# Side-chain edits to a minibinder against a fungal thaumatin-like protein

The binder covered a stretch of glycine-rich β-strand and the flanking loops on an osmotin thaumatin-like protein from Basidiomycota. This surface mixed exposed backbone with aromatic and charged side chains, and two of the 71-residue binder's three helices lay against it. All structures and binding outcomes here came from computer prediction, and none was tested experimentally.

Target sequence: MKTSAALVALAASMTASAYTITFKNQCGYDVWPAVGKAPNGQVDTSVSFGAKLSPGQSVSWGIDNHQLGIRGWGRTGCDGNGANCATGACNGGLVCNDAGITAHAIYSEFGYGDAGQWGGERTYWDLSFVGGSVNIPARLSSTDGVSVTCTSNSCPTDQAYHQDGDNAAMRSSSISESFTHTFCP

Starting binder sequence: RFQLAIIKQIGEIFKKEIAKGASPEELREMLKRFEKFIELLSDYFESEEEKQESEQEKEEFKEAVKEAEKK

Predicted starting complex, target first:
């Protein structure tokens, strides 16, 4: 008990510098989630994750909450090494090395912005299938209770970007919030 | 695309504050933050069109600041 104040101070001083992206597979088939970071002029593998989820499984990864260009998505029909996927394929195998730039899938997208005294630090986020398709129905939820859902290429344009000119699909949350990407919601 | 959408959304937030009557100090801080944000995102643009659009957003915002300063 004599260290209670120190523990409280440590807990208070450890306000999150990261958010968590959780992938939850509610499909009746295996899904291979992936996370990557868009190139900053060169290939950037400083944020790279990949896994296999059987139906009902989940996985979580921590992301520094000041990151730019974070993408999450799902792959289907991959082989035993996480490669040669039927949809959502990337280079590098189970853990992609190319940020899924050629995956042609529906993505969750995350990026930091700071409006200063006019809104503060925020995580901007969306679902997007620009240049691709809704290969796996998706819901992206924030711990602040906001969510978007897109289960087909015809989902509303305020739920996911269909094309670059769309202007209603983006959301934002405090940099302390975390996210769940649910496959087959 | 996503990076450009964030730039546009922050730009809209700042334009609303200008319409409410931002002080000269606030105008300079807004401009500083907007330009820095575009600079930080400049390496993430995947096309020349995105780069051109981001420059257009920056110039439009600079004009909005100039008009506000004339009041």

Each variant was compared with the parent sequence, meaning the best design up to that point. Edits always refer to binder residues.

## The central strands and their flanking loops

Ile6Met + Ile10Phe + Ala64Val was expected to enhance affinity and became the parent sequence. In the first helix, Met6 kept isoleucine's contacts with target Gly111, Tyr124 and Met170. Phe10 retained target Tyr124 and also reached Gly113, Asp114 and Ala115, plausibly because a flat ring lies well over exposed backbone. Position 64, in the third helix, made no lasting target contact before or after.

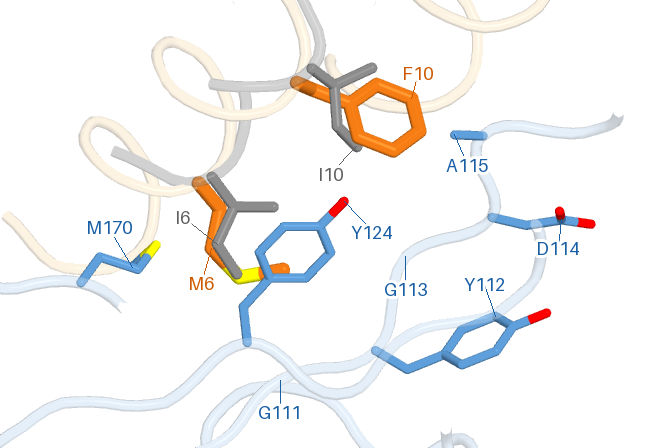
Ile6Met and Ile10Phe near target Gly111, Ala115, Tyr124 and Met170, with old side chains gray, new ones orange and target residues blue. Dashes in these pictures mark polar contacts in a single prediction; the description keeps to bonds found in a majority of the models.

Glu17Gln + Glu26Lys + Glu46Tyr was much less likely to bind, by the model, which found no reliable placement for it. Binder Glu17 and Glu26 had rested against target Trp118, Glu26 also hydrogen-bonding to Gln117. Loop residue Glu46 had formed a salt bridge with target Arg71, which tyrosine cannot replicate.

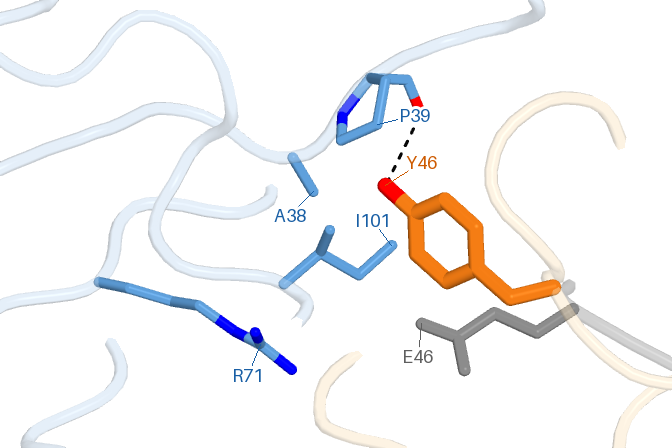
Glu46Tyr beside target Pro39, Arg71 and Ile101.

Phe2Gln + Phe10Gln was expected to reduce affinity sharply, and its binding position was uncertain. Binder Phe2 had covered target Glu109, Phe110, Gly111, Tyr124, Asp126 and Met170, with Phe10 farther along the same surface. Flexible, polar glutamines probably could not replace the broad nonpolar faces of these rings.

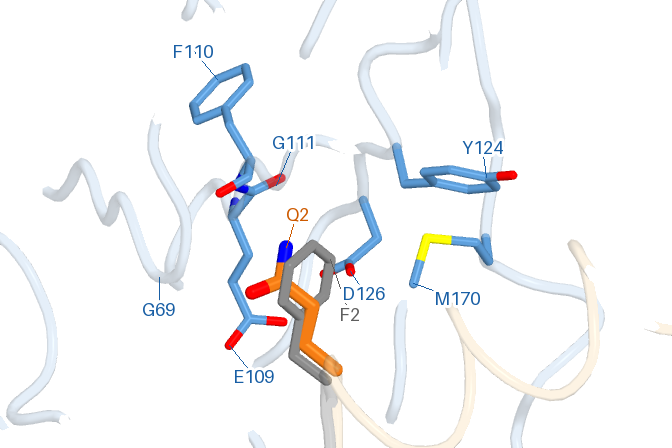
Phe2Gln among target Glu109, Phe110, Tyr124 and Met170.

Gln9Asp + Glu26Arg + Leu40Lys also brought a large expected loss of affinity, without a dependable bound structure. Binder Gln9 had touched target Tyr124, and Leu40 had grazed Leu68, so both edits put charge near largely nonpolar groups. The third replaced the glutamate that had bonded to target Gln117.

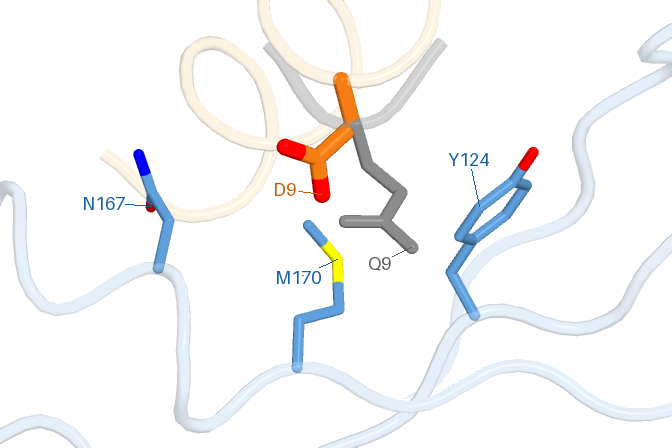
Gln9Asp near target Tyr124, Asn167 and Met170.

Phe2Tyr + Glu29Asp + Tyr44Trp made binding far less likely, by the model, and could not be placed with confidence. The edits added a hydroxyl to the closely packed binder Phe2, shortened a side chain touching target Trp118, and enlarged the ring against target Pro39, Asn40 and Leu68.

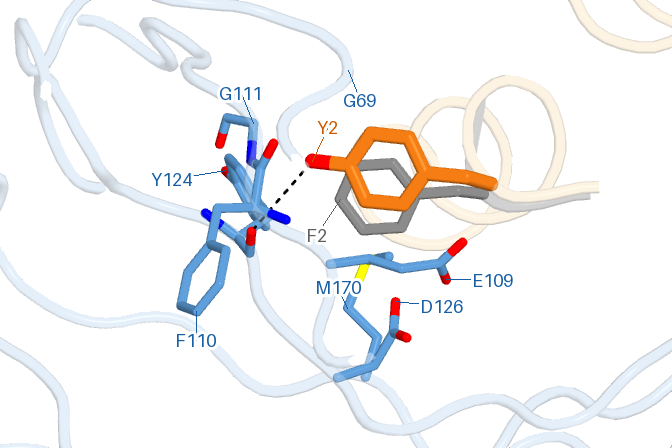
Phe2Tyr among target Glu109, Gly111, Tyr124 and Asp126.

With Phe2Tyr + Arg33Asn, expected affinity again fell steeply and no clear binding position emerged. Binder Arg33, in the second helix, had paired with target Asp114 and lain against Gly116. Short, neutral asparagine cannot form that salt bridge, although the edit at position 2 may also have mattered.

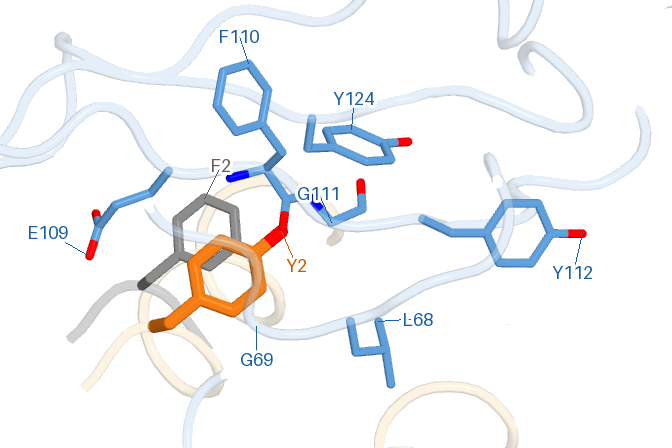
Phe2Tyr near target Phe110, Gly111 and Tyr124.

Phe14Tyr + Asp43His was more likely to bind, by the model, and both edits were carried forward. Tyr14 kept the ring's packing on target Ala115 and Trp118 and added a hydrogen bond to the Ala115 backbone, a plausible source of the gain. His43, like aspartate, only brushed target Pro39 and Asn40, now along with Gly41.

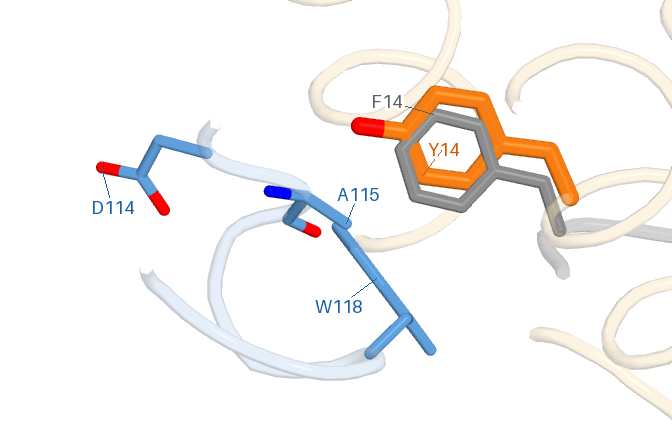
Phe14Tyr beside target Asp114, Ala115 and Trp118.

Phe2Tyr + Gln9Asn was expected to reduce affinity greatly. Tyr2 hydrogen-bonded to the backbone of target Gly111 and Tyr124 but no longer packed on Tyr124, Asp126 or Met170. The shorter Asn9 kept target Met170 and lost Tyr124, and binder Tyr14 lost its backbone bond. Every variant containing Tyr2 fared badly, suggesting that its hydroxyl suited this site poorly, though it was never tested alone.

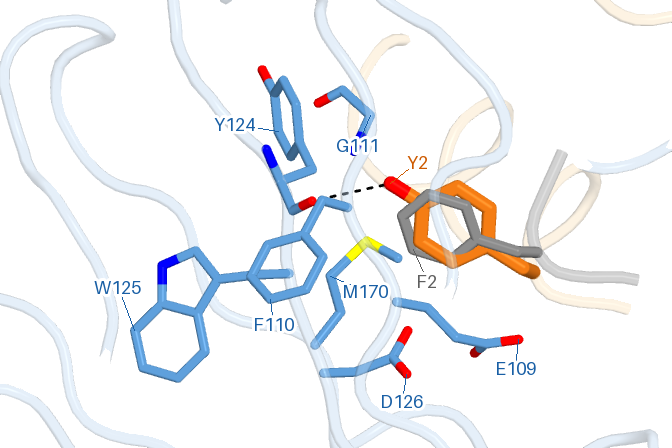
Phe2Tyr among target Phe110, Gly111, Tyr124 and Trp125.

For Tyr14Leu + Glu26Ser, the model made binding much less likely. Leu14 still touched target Trp118 but gave up both the packing and the hydrogen bond at Ala115. Ser26 lost target Gln117 and scarcely reached Trp118, so the smaller side chains apparently left this loop poorly covered.

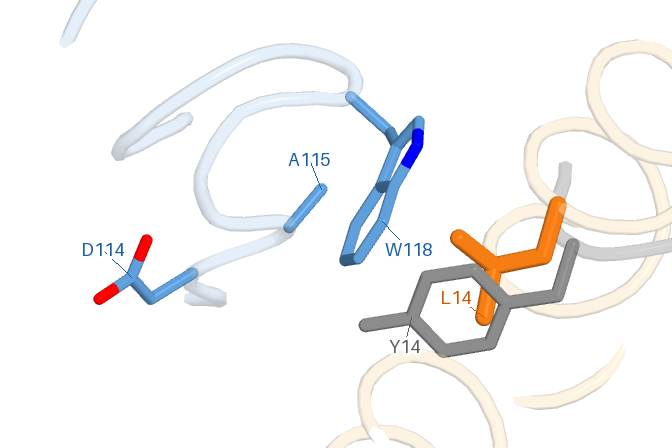
Tyr14Leu beside target Ala115 and Trp118.

## The surface around target Gly111 and Tyr124

Met6Tyr + Glu17Val + Tyr44Asp was expected to weaken binding severely and yielded no trustworthy complex. Binder Met6 had fitted against target Gly111, Tyr124 and Met170, and Glu17 against Trp118. Aspartate also removed the ring that had spanned target Lys37, Ala38, Asn40 and Leu68.

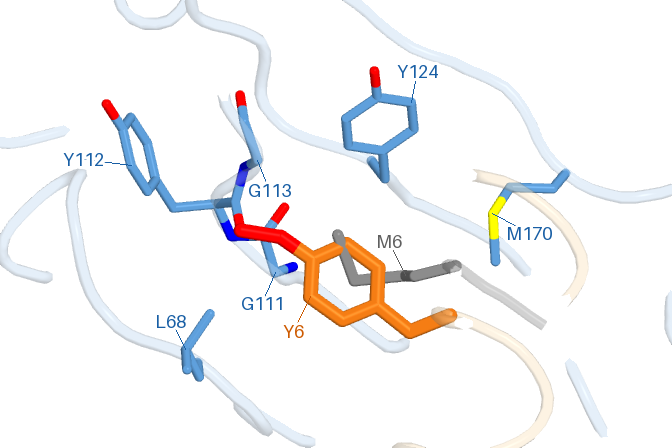
Met6Tyr near target Gly111, Tyr124 and Met170.

Met6Tyr + Tyr14Met likewise left binding far less likely, by the model, with the binder's position unresolved. Besides putting a rigid ring at position 6, it removed the hydroxyl that had bonded to the backbone of target Ala115.

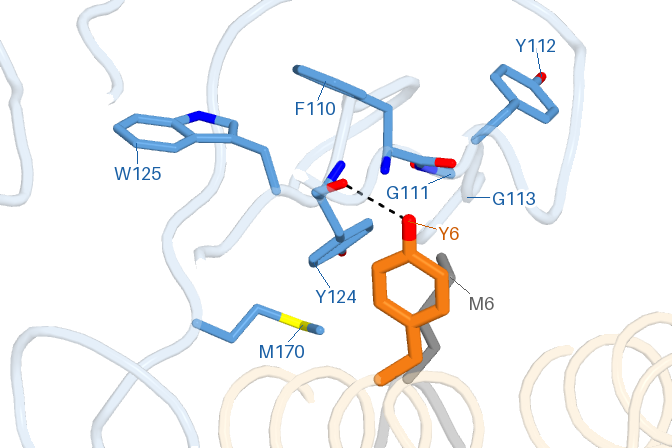
Met6Tyr among target Phe110, Gly111, Tyr124 and Trp125.

A large drop in affinity was also expected for Met6Tyr + Glu26Phe, which had no convincing placement. Phenylalanine could not reproduce binder Glu26's bond to target Gln117. Tyr6 was common to these three variants, so the space that accepted isoleucine and methionine may have been too tight for a ring.

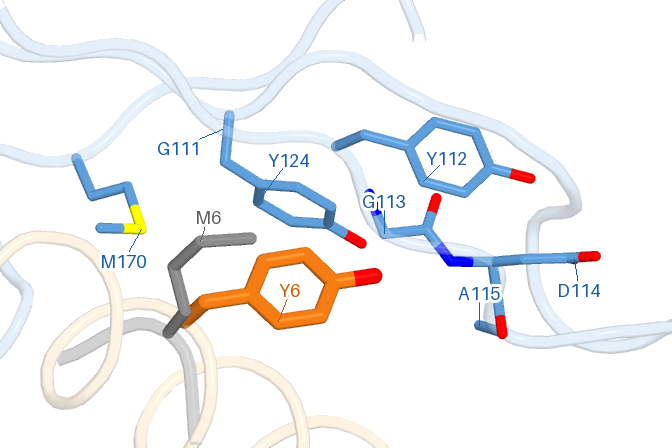
Met6Tyr near target Gly111, Tyr124 and Met170, with the variant laid onto the earlier design's pose.

## The edges of the interface

Arg1Gly + Glu17Arg was expected to enhance affinity, and it replaced the parent sequence. Arg1 had made only glancing contact with target Asp164, whereas Gly1 hydrogen-bonded to it through its backbone. Arg17 packed on target Trp118 as glutamate had. Binder Phe2 gained contact with target Trp125, while Glu26 lost its bond to Gln117, which therefore seemed dispensable.

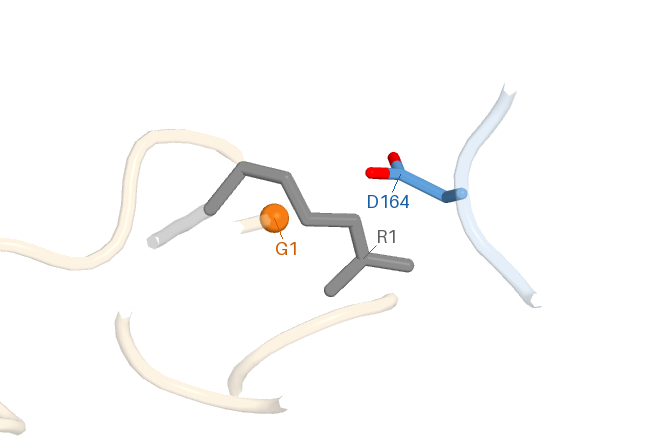
Arg1Gly beside target Asp164.

Leu40Phe + His43Phe was much less likely to bind, by the model. In the second helix, Phe40 lost leucine's light contact with target Leu68, and Phe43 only skimmed Pro39, Asn40 and Gly41, where histidine had packed on Asn40. Binder Phe2 also lost target Trp125. These modest changes did not fully explain the size of the loss.

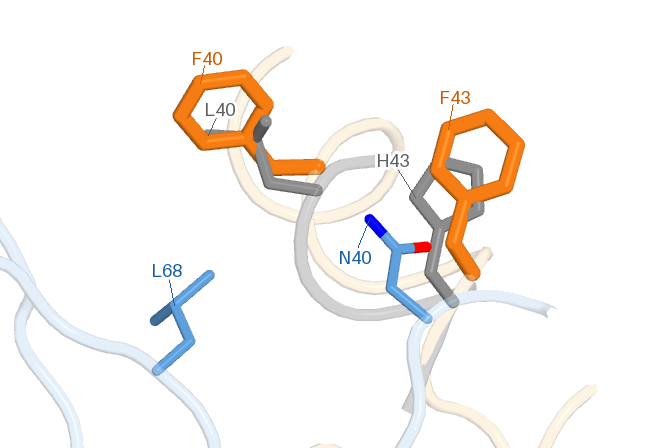
Leu40Phe and His43Phe near target Asn40 and Leu68.

Tyr44Trp + Glu50Leu was expected to lower affinity substantially. Trp44 touched the same target residues as tyrosine, namely Ala38, Pro39, Asn40 and Leu68, and Leu50 removed a like charge near target Asp164. However, binder Glu46 lost its salt bridge to target Arg71, Phe37 lost Gly113 and Phe2 lost Trp125. The bulkier ring may have shifted the binder.

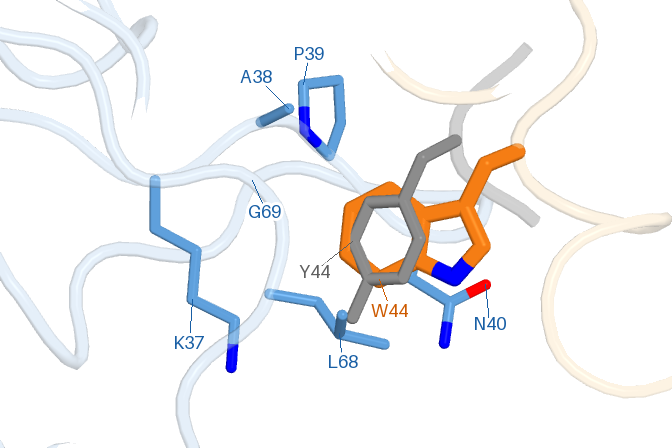
Tyr44Trp against target Ala38, Pro39, Asn40 and Leu68.

Phe10Met + Arg33Phe + Glu46Leu made binding less likely, by the model. Met10 stayed on target Gly113, Asp114 and Ala115 but lost Tyr124. Phe33 packed on target Gly116 and Trp118 at the expense of arginine's bonds to Asp114, and Leu46 gave up Arg71. The new nonpolar contact apparently did not offset the lost packing and salt bridges.

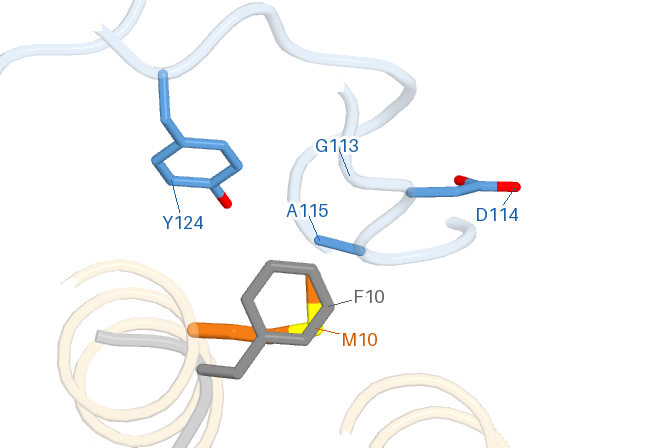
Phe10Met near target Gly113, Asp114, Ala115 and Tyr124.

Gly1Tyr + Phe10Met + Tyr14Val was expected to reduce affinity heavily, and its placement was unreliable. It added bulk where binder Gly1 had bonded to target Asp164 and removed the rings that had covered target Ala115, Trp118 and Tyr124.

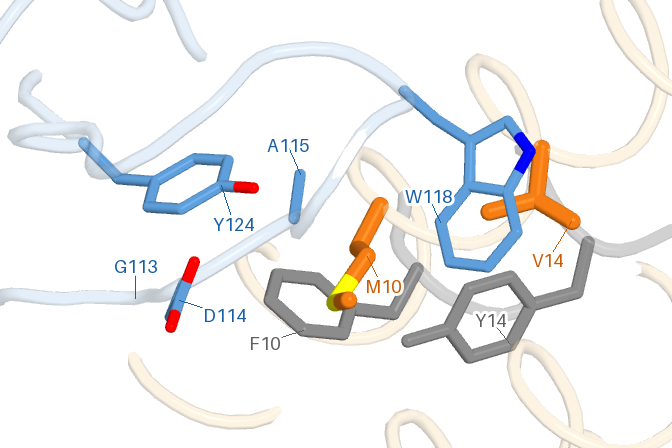
Phe10Met and Tyr14Val near target Ala115, Trp118 and Tyr124.

Ala5Trp + Arg17Glu was more likely to bind, by the model, and was retained. In the first helix, Ala5 had touched target Tyr161 and Met170. Trp5 left Met170 but packed on target Ser128, Val130, Tyr161 and Asp164, and hydrogen-bonded to Asp164. Since the restored Glu17 kept the contact with target Trp118, the large indole was the likelier source of the gain.

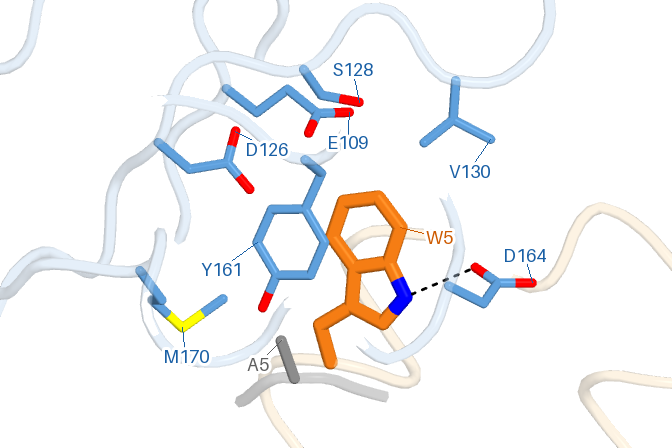
Ala5Trp among target Ser128, Val130, Tyr161 and Asp164.

## The interface as a whole

The best design carried Arg1Gly + Ala5Trp + Ile6Met + Ile10Phe + Phe14Tyr + Asp43His + Ala64Val. It had a confidently modelled interface and was far more likely to bind, by the model, than the starting design.

Final binder sequence: GFQLWMIKQFGEIYKKEIAKGASPEELREMLKRFEKFIELLSHYFESEEEKQESEQEKEEFKEVVKEAEKK

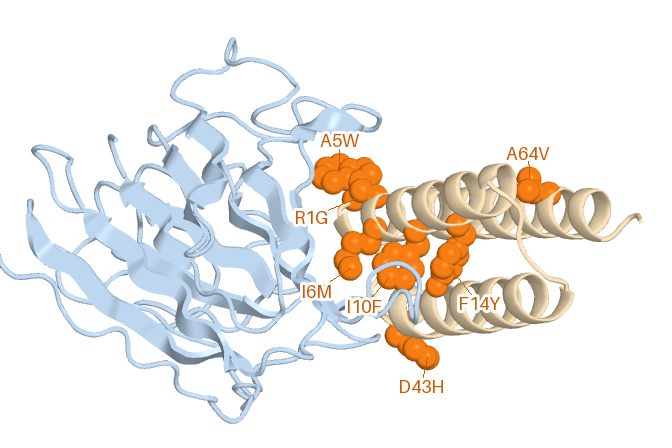
The final complex, with the target pale blue, the binder pale orange and side chains that differ from the start as orange spheres.

Because edits always came in groups, preferences at single positions remained inferences. The predictions favored a largely aromatic first helix: phenylalanine at binder positions 2 and 10 over the target's glycine-rich strand and Tyr124, with flexible methionine at 6 between them. They also favored rings able to donate a hydrogen bond at either side, with Trp5 at target Asp164 and Tyr14 at the Ala115 backbone. Glycine suited position 1, and position 17 accepted glutamate or arginine against target Trp118.

Elsewhere on the binder, the predictions favored keeping Arg33 and Glu46 opposite target Asp114 and Arg71, Tyr44 against target Asn40 and Leu68, and Gln9 and Glu26 beside target Tyr124 and Trp118, respectively. They argued against polar side chains at 2, tyrosine at 6, loss of the rings at 10 and 14, and larger or more aromatic side chains at 40, 43 and 44.